# A minibinder against an Okeania Uma2 family endonuclease

The target is a Uma2 family endonuclease, or possibly one domain of it, from an unclassified Okeania.

Target sequence: MNSQSIKLVIEVVSSNWSDDYALKLDAYEIMGIKEYWIVDYLGLGGRKFIGYPKQPTFTVNILENGEYKSTQFKDKQLIQSSIFPELKLTVEQIFLAE

The site combines an exposed strand edge around target Ser5 to Val12 with a hydrophobic surface that includes Trp37, Val39, Tyr41, Phe84 and Ile94. The 83-residue binder lays its second helix across this surface and pairs a short strand with the edge.

Starting binder: QRARRLMAAPDSELTPDERREKRRIHRRLLLRIARRLLAAASPSMRRLRRSIRRVIRALEAGDEAYMRANGGRVTLYDDEDDQ

Co-folded model of the target and the binder:
Amino acid sequence: MNSQSIKLVIEVVSSNWSDDYALKLDAYEIMGIKEYWIVDYLGLGGRKFIGYPKQPTFTVNILENGEYKSTQFKDKQLIQSSIFPELKLTVEQIFLAE
Amino acid sequence: QRARRLMAAPDSELTPDERREKRRIHRRLLLRIARRLLAAASPSMRRLRRSIRRVIRALEAGDEAYMRANGGRVTLYDDEDDQ
Repeated sequence: MNSQSIKLVIEVVSSNWSDDYALKLDAYEIMGIKEYWIVDYLGLGGRKFIGYPKQPTFTVNILENGEYKSTQFKDKQLIQSSIFPELKLTVEQIFLAE
Repeated sequence: QRARRLMAAPDSELTPDERREKRRIHRRLLLRIARRLLAAASPSMRRLRRSIRRVIRALEAGDEAYMRANGGRVTLYDDEDDQ
């Protein structure tokens, strides 16, 4: 297969949130995708994944030694990415667009 | 409140118009992200920036064929060109 190297996949959470936090996470990890972002702008994910109280959550999964290391960002936190080290973007700037 | 209902409900419970609105909300959110990534990407990351620009163009156009082919997600590539 003459394919491009996939660097980043971004998914927006909807009614099938368990796929994003479990099934797709495992699949993308196995595929070796460098970063996988889960955009849960309405806080639909289960408590074990996004905590309590549920709130809009931006999850960045970064592949390290064959395993995803997950970091979640909320509210005014700056999103951190190894692909975009100079990214200046808070979660609320994405989720609270007017 | 309406956005929450549309995003939380399975497509099978939505009318065709509501499904279109749900997809529009998804595209708008992804477009907002993609634009910020392009602004933040280093000028030296030419291949990645090209990938982001392609995504932005497709999302701005409301390209359903692009969304179908990518499963409703954004995929960014760092296609190493032969030099």

All structures and outcomes here are computational predictions of the interface, not measurements. Each variant is compared with its parent, the best design so far, and all substitutions are in the binder.

## The second helix and the paired strand

With leucine 29 to methionine and valine 74 to tyrosine, the complex is predicted to form less readily. In the second helix, Met29 keeps target Val12 and Tyr41 but loses Val39. On the strand, Tyr74 meets target Ile10 just as valine does, so its ring brings no new partner. Either substitution could be responsible.

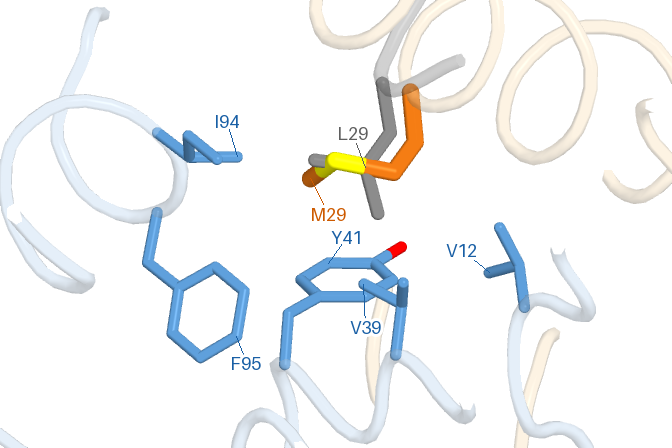
Leucine 29 to methionine near target Val12, Val39 and Tyr41, with the old side chain gray, the new one orange and target residues blue. The close-ups each come from a single predicted structure, whose polar contacts are dashed; the text counts only contacts that most of the models share.

With leucine 30 to alanine and leucine 37 to asparagine, the modelled target is engaged about as well as by the parent. Both shorten the second helix's side chains: Ala30 gives up target Ile10 and Val12, while Asn37 retains Trp37 and Phe84 but not Leu87. New packing by binder Ile33, Ala40 and Leu48 may compensate.

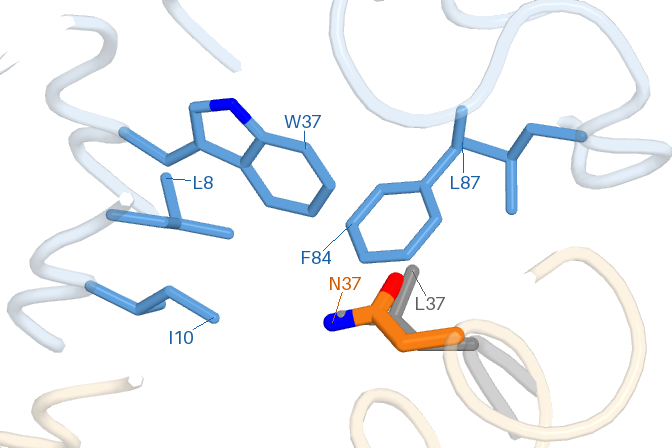
Leucine 37 to asparagine beside target Trp37, Phe84 and Leu87.

The variant with lysine 22 to arginine and leucine 29 to isoleucine is expected to bind more tightly, and becomes the parent. Position 22, also in the second helix, only grazes the target either way. Ile29 loses target Val39 just as methionine does, so that loss cannot explain both outcomes. New hydrogen bonds, from binder Ala9 to target Ser15 and between the backbones of binder Gly72 and target Val12, suggest a subtly better seating.

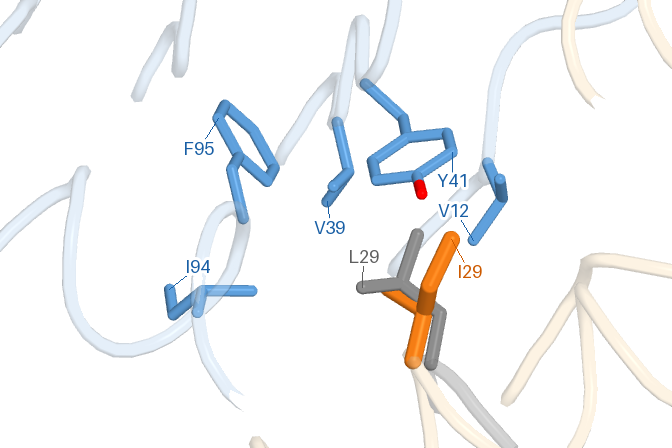
Leucine 29 to isoleucine among target Val12, Val39 and Tyr41.

## Polar contacts and the hydrophobic patch

After arginine 32 to proline and aspartate 78 to glutamate, the complex should form about as readily. Proline, usually awkward in a helix, drops arginine's packing and hydrogen bond with target Ile94. Just past the strand, Glu78 keeps the backbone bond to target Ser5 but loses the salt bridge to Lys7. Neither lost interaction appears essential.

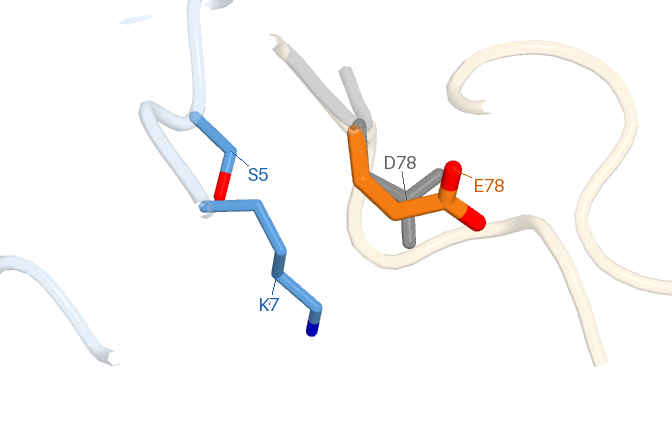
Aspartate 78 to glutamate beside target Ser5 and Lys7.

Alanine 9 to leucine with methionine 45 to glutamate leaves predicted engagement about level with the parent. Both sit in peripheral loops. Leu9 loses the backbone hydrogen bond to target Ser15, and position 45 trades a faint contact with target Ile83 for one with Lys7.

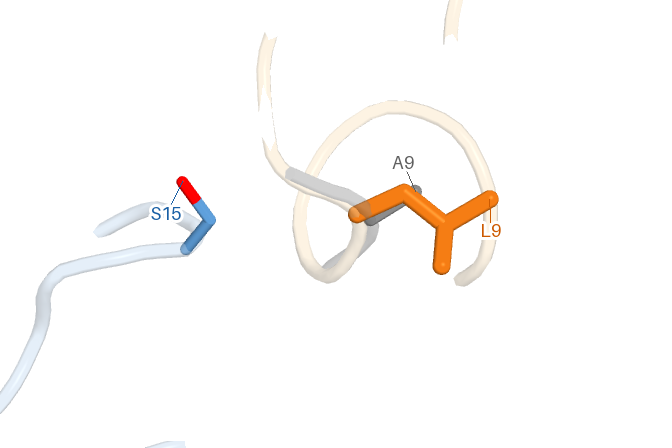
Alanine 9 to leucine near target Ser15.

The variant with leucine 37 to histidine and arginine 73 to tyrosine is expected to bind far less tightly. His37 adds target Leu89 and Ile94 to its neighbours, but places a polar ring in hydrophobic surroundings. On the strand, Tyr73 loses arginine's salt bridge to target Glu11 and its packing on Val9. Since polar asparagine is tolerated at 37 in another pairing, the lost arginine is a plausible cause, though histidine's bulk may also matter.

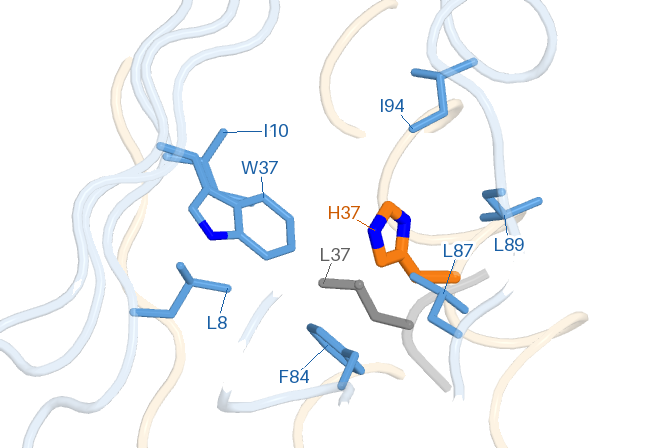
Leucine 37 to histidine among target Trp37, Phe84, Leu87, Leu89 and Ile94.

## The first helix and the rim

With alanine 3 to glycine and arginine 32 to lysine, the complex is predicted to form about as readily. Position 3, in the first helix, remains marginal. Lys32 preserves the positive charge and the contacts with target Ile94, and also hydrogen-bonds to the Leu96 backbone.

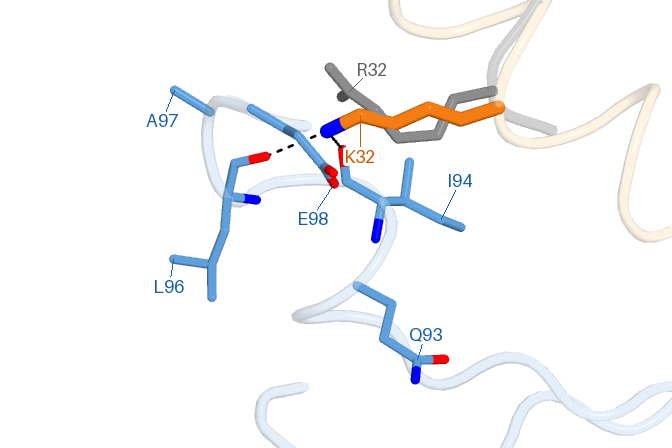
Arginine 32 to lysine near target Ile94 and Leu96.

Given isoleucine 25 to valine and aspartate 81 to glutamate, the target should be engaged about as well as before. The smaller Val25, in the second helix, still rests on target Tyr41. Position 81, in the tail, has no lasting contact with either side chain.

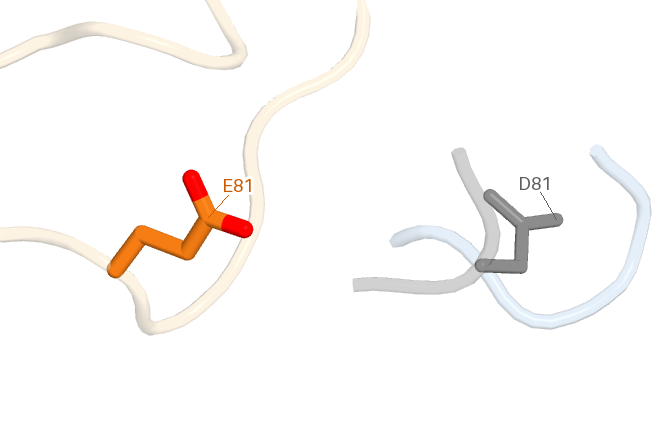
Aspartate 81 to glutamate, with the old binder laid onto the new pose and no target residue close enough to draw.

The variant with alanine 3 to arginine and arginine 36 to glutamine has about the parent's predicted affinity. Arg3 gains packing and hydrogen bonds with target Tyr41 and Glu98. In the second helix, Gln36 keeps target Leu89 but loses the bonds to Gln93 and the Lys88 backbone. These changes may cancel, or both may matter little.

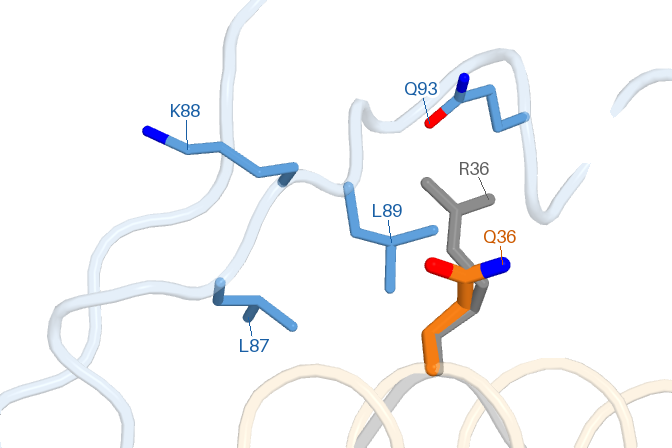
Arginine 36 to glutamine near target Lys88, Leu89 and Gln93.

## Packing around target Phe84 and Val39

With leucine 30 to alanine and leucine 48 to arginine, the modelled complex forms far less readily. Ala30 loses target Val12, and binder Gly72 loses its backbone bond to that residue. Arg48, in the third helix, still packs on target Phe84 and bonds to the Ile83 backbone, but brings positive charge close to Lys7. Repulsion may contribute, since Ala30 is tolerated in an earlier variant.

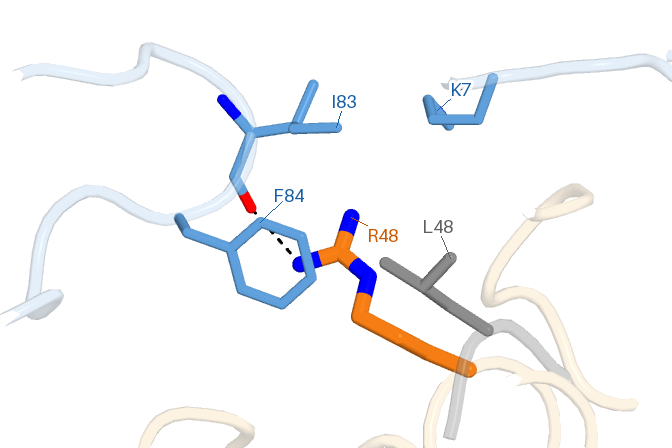
Leucine 48 to arginine near target Lys7, Ile83 and Phe84.

With isoleucine 33 to methionine and arginine 36 to isoleucine, the target is predicted to be engaged less well. At the centre of the second helix, Met33 keeps target Ile94 but exchanges Val39 for Trp37 and Phe58. Ile36 retains only target Leu89. Glutamine sheds the same hydrogen bonds without evident cost, which casts some suspicion on Met33.

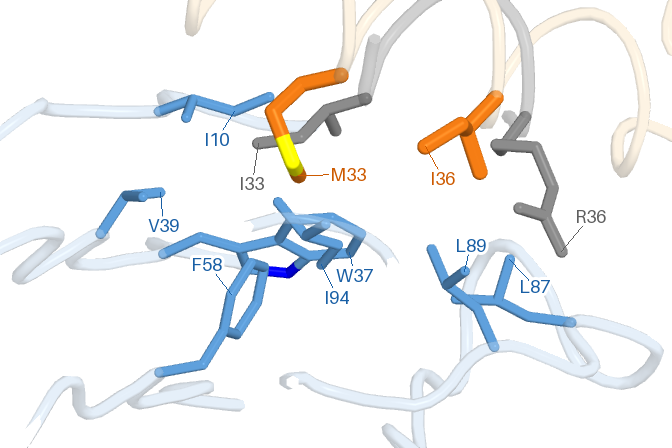
Isoleucine 33 to methionine and arginine 36 to isoleucine near target Trp37, Val39, Phe58 and Leu89.

The variant with alanine 9 to methionine and isoleucine 33 to leucine is expected to bind less tightly. Met9 keeps the backbone bond to target Ser15. Leu33, like methionine, leaves target Val39 and reaches Trp37 and Phe58, here with Ile10 too, while binder Ile29 loses target Val12. Isoleucine's shape may fit better despite having fewer neighbours.

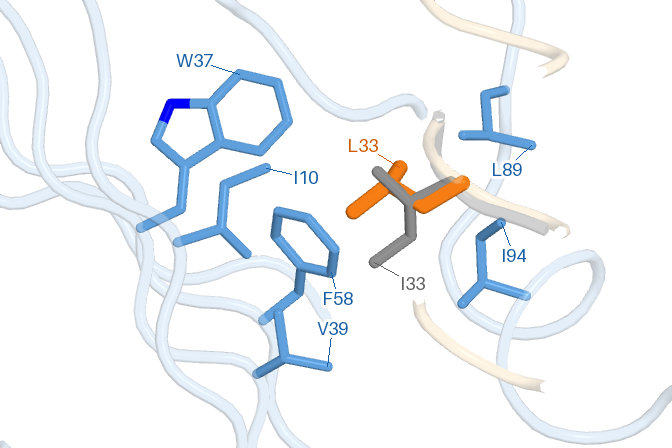
Isoleucine 33 to leucine among target Ile10, Trp37, Val39 and Phe58.

After isoleucine 25 to leucine and leucine 48 to arginine, the complex should form less readily. Leu25 only brushes target Tyr41. Arg48 again contacts target Ile83 and Phe84, and binder Ala41 again loses Phe84. No close approach to target Lys7 appears here, so disturbed hydrophobic packing is a more consistent explanation than repulsion alone.

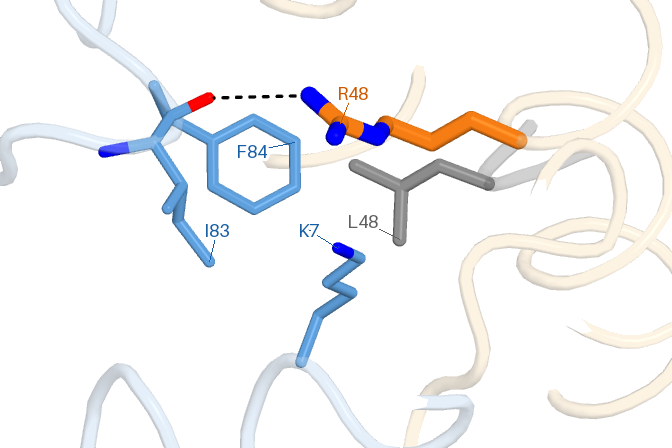
Leucine 48 to arginine beside target Lys7, Ile83 and Phe84.

## The strand and its surroundings

With arginine 24 to glutamine and glycine 71 to proline, predicted engagement improves, and this variant becomes the parent. Position 24, in the second helix, makes no lasting contact before or after. Pro71, in the loop before the strand, goes from no stable contact to grazing target Glu11. The contacts do not explain the gain. Proline may stiffen the loop, or glutamine may help by reducing positive charge.

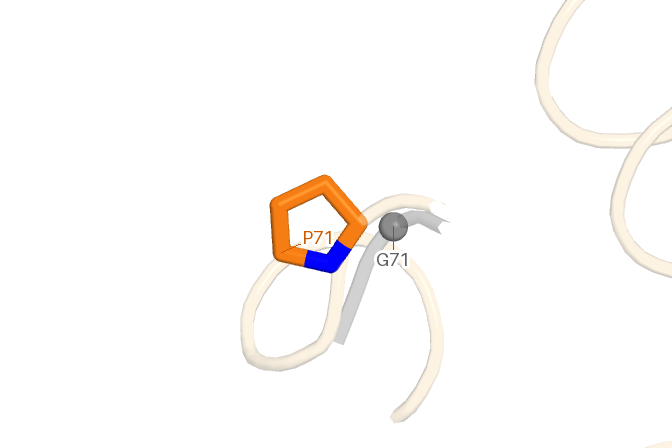
Glycine 71 to proline, with no target residue close enough to draw.

The variant with arginine 36 to serine and leucine 48 to isoleucine should bind about as tightly as the parent. Ser36 keeps target Leu89 without the bonds to Lys88 and Gln93, again suggesting that these are dispensable. Ile48 stays hydrophobic against target Phe84 and also packs on Lys7.

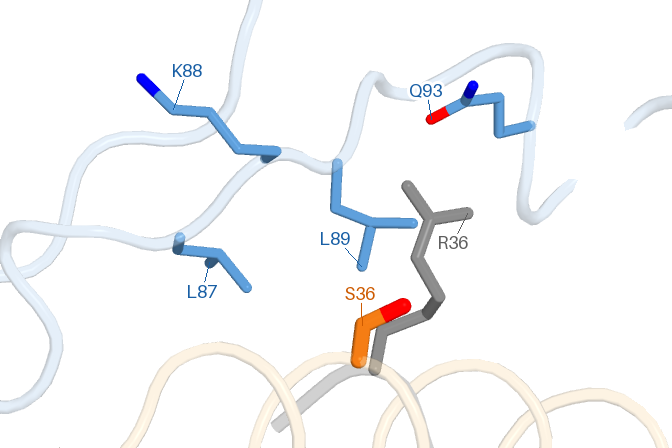
Arginine 36 to serine near target Lys88, Leu89 and Gln93.

With alanine 8 to isoleucine and leucine 76 to tryptophan, the complex is predicted to form far less readily. Ile8 firms up a faint contact between the first helix and target Leu44. Trp76 keeps target Leu8 and reaches Ile10, but loses the backbone hydrogen bond with Lys7. Its bulk may distort the strand pairing, although neither substitution is tested alone.

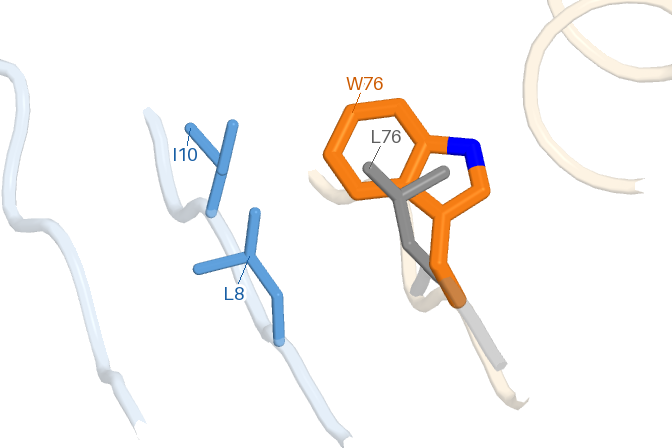
Leucine 76 to tryptophan beside target Leu8 and Ile10.

## The interface as a whole

The best design carries lysine 22 to arginine, arginine 24 to glutamine, leucine 29 to isoleucine and glycine 71 to proline. It is predicted to bind better than the starting binder, with a confidently modelled interface.

Final binder: QRARRLMAAPDSELTPDERRERRQIHRRILLRIARRLLAAASPSMRRLRRSIRRVIRALEAGDEAYMRANPGRVTLYDDEDDQ

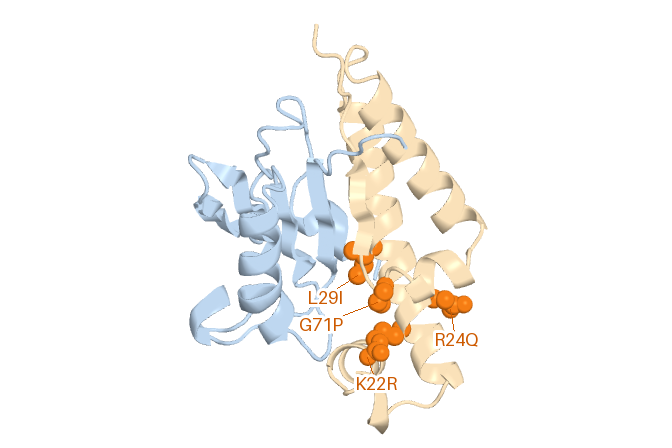
The final complex, with the target pale blue, the binder pale orange and side chains that differ from the start as orange spheres.

Because substitutions come in pairs, preferences at single positions are inferences. The predictions favor backbone pairing from binder Gly72 to Asp78 along the target's strand edge, with Arg73 facing target Glu11, Leu76 on target Leu8, and Pro71 accompanied by Gln24. They also favor aliphatic side chains on the hydrophobic surface: binder Ile29 against target Val12 and Tyr41, Ile33 against Val39 and Ile94, isoleucine or valine at 25 against Tyr41, and leucine or isoleucine at 48 against Phe84. Binder Leu30 and Leu37 add packing but can be replaced together, and positions 3, 9, 32, 36 and 78 accept some variety.

The predictions argue against large aromatics at binder positions 73, 74 and 76, arginine at 48, methionine at 29, and methionine or leucine at 33.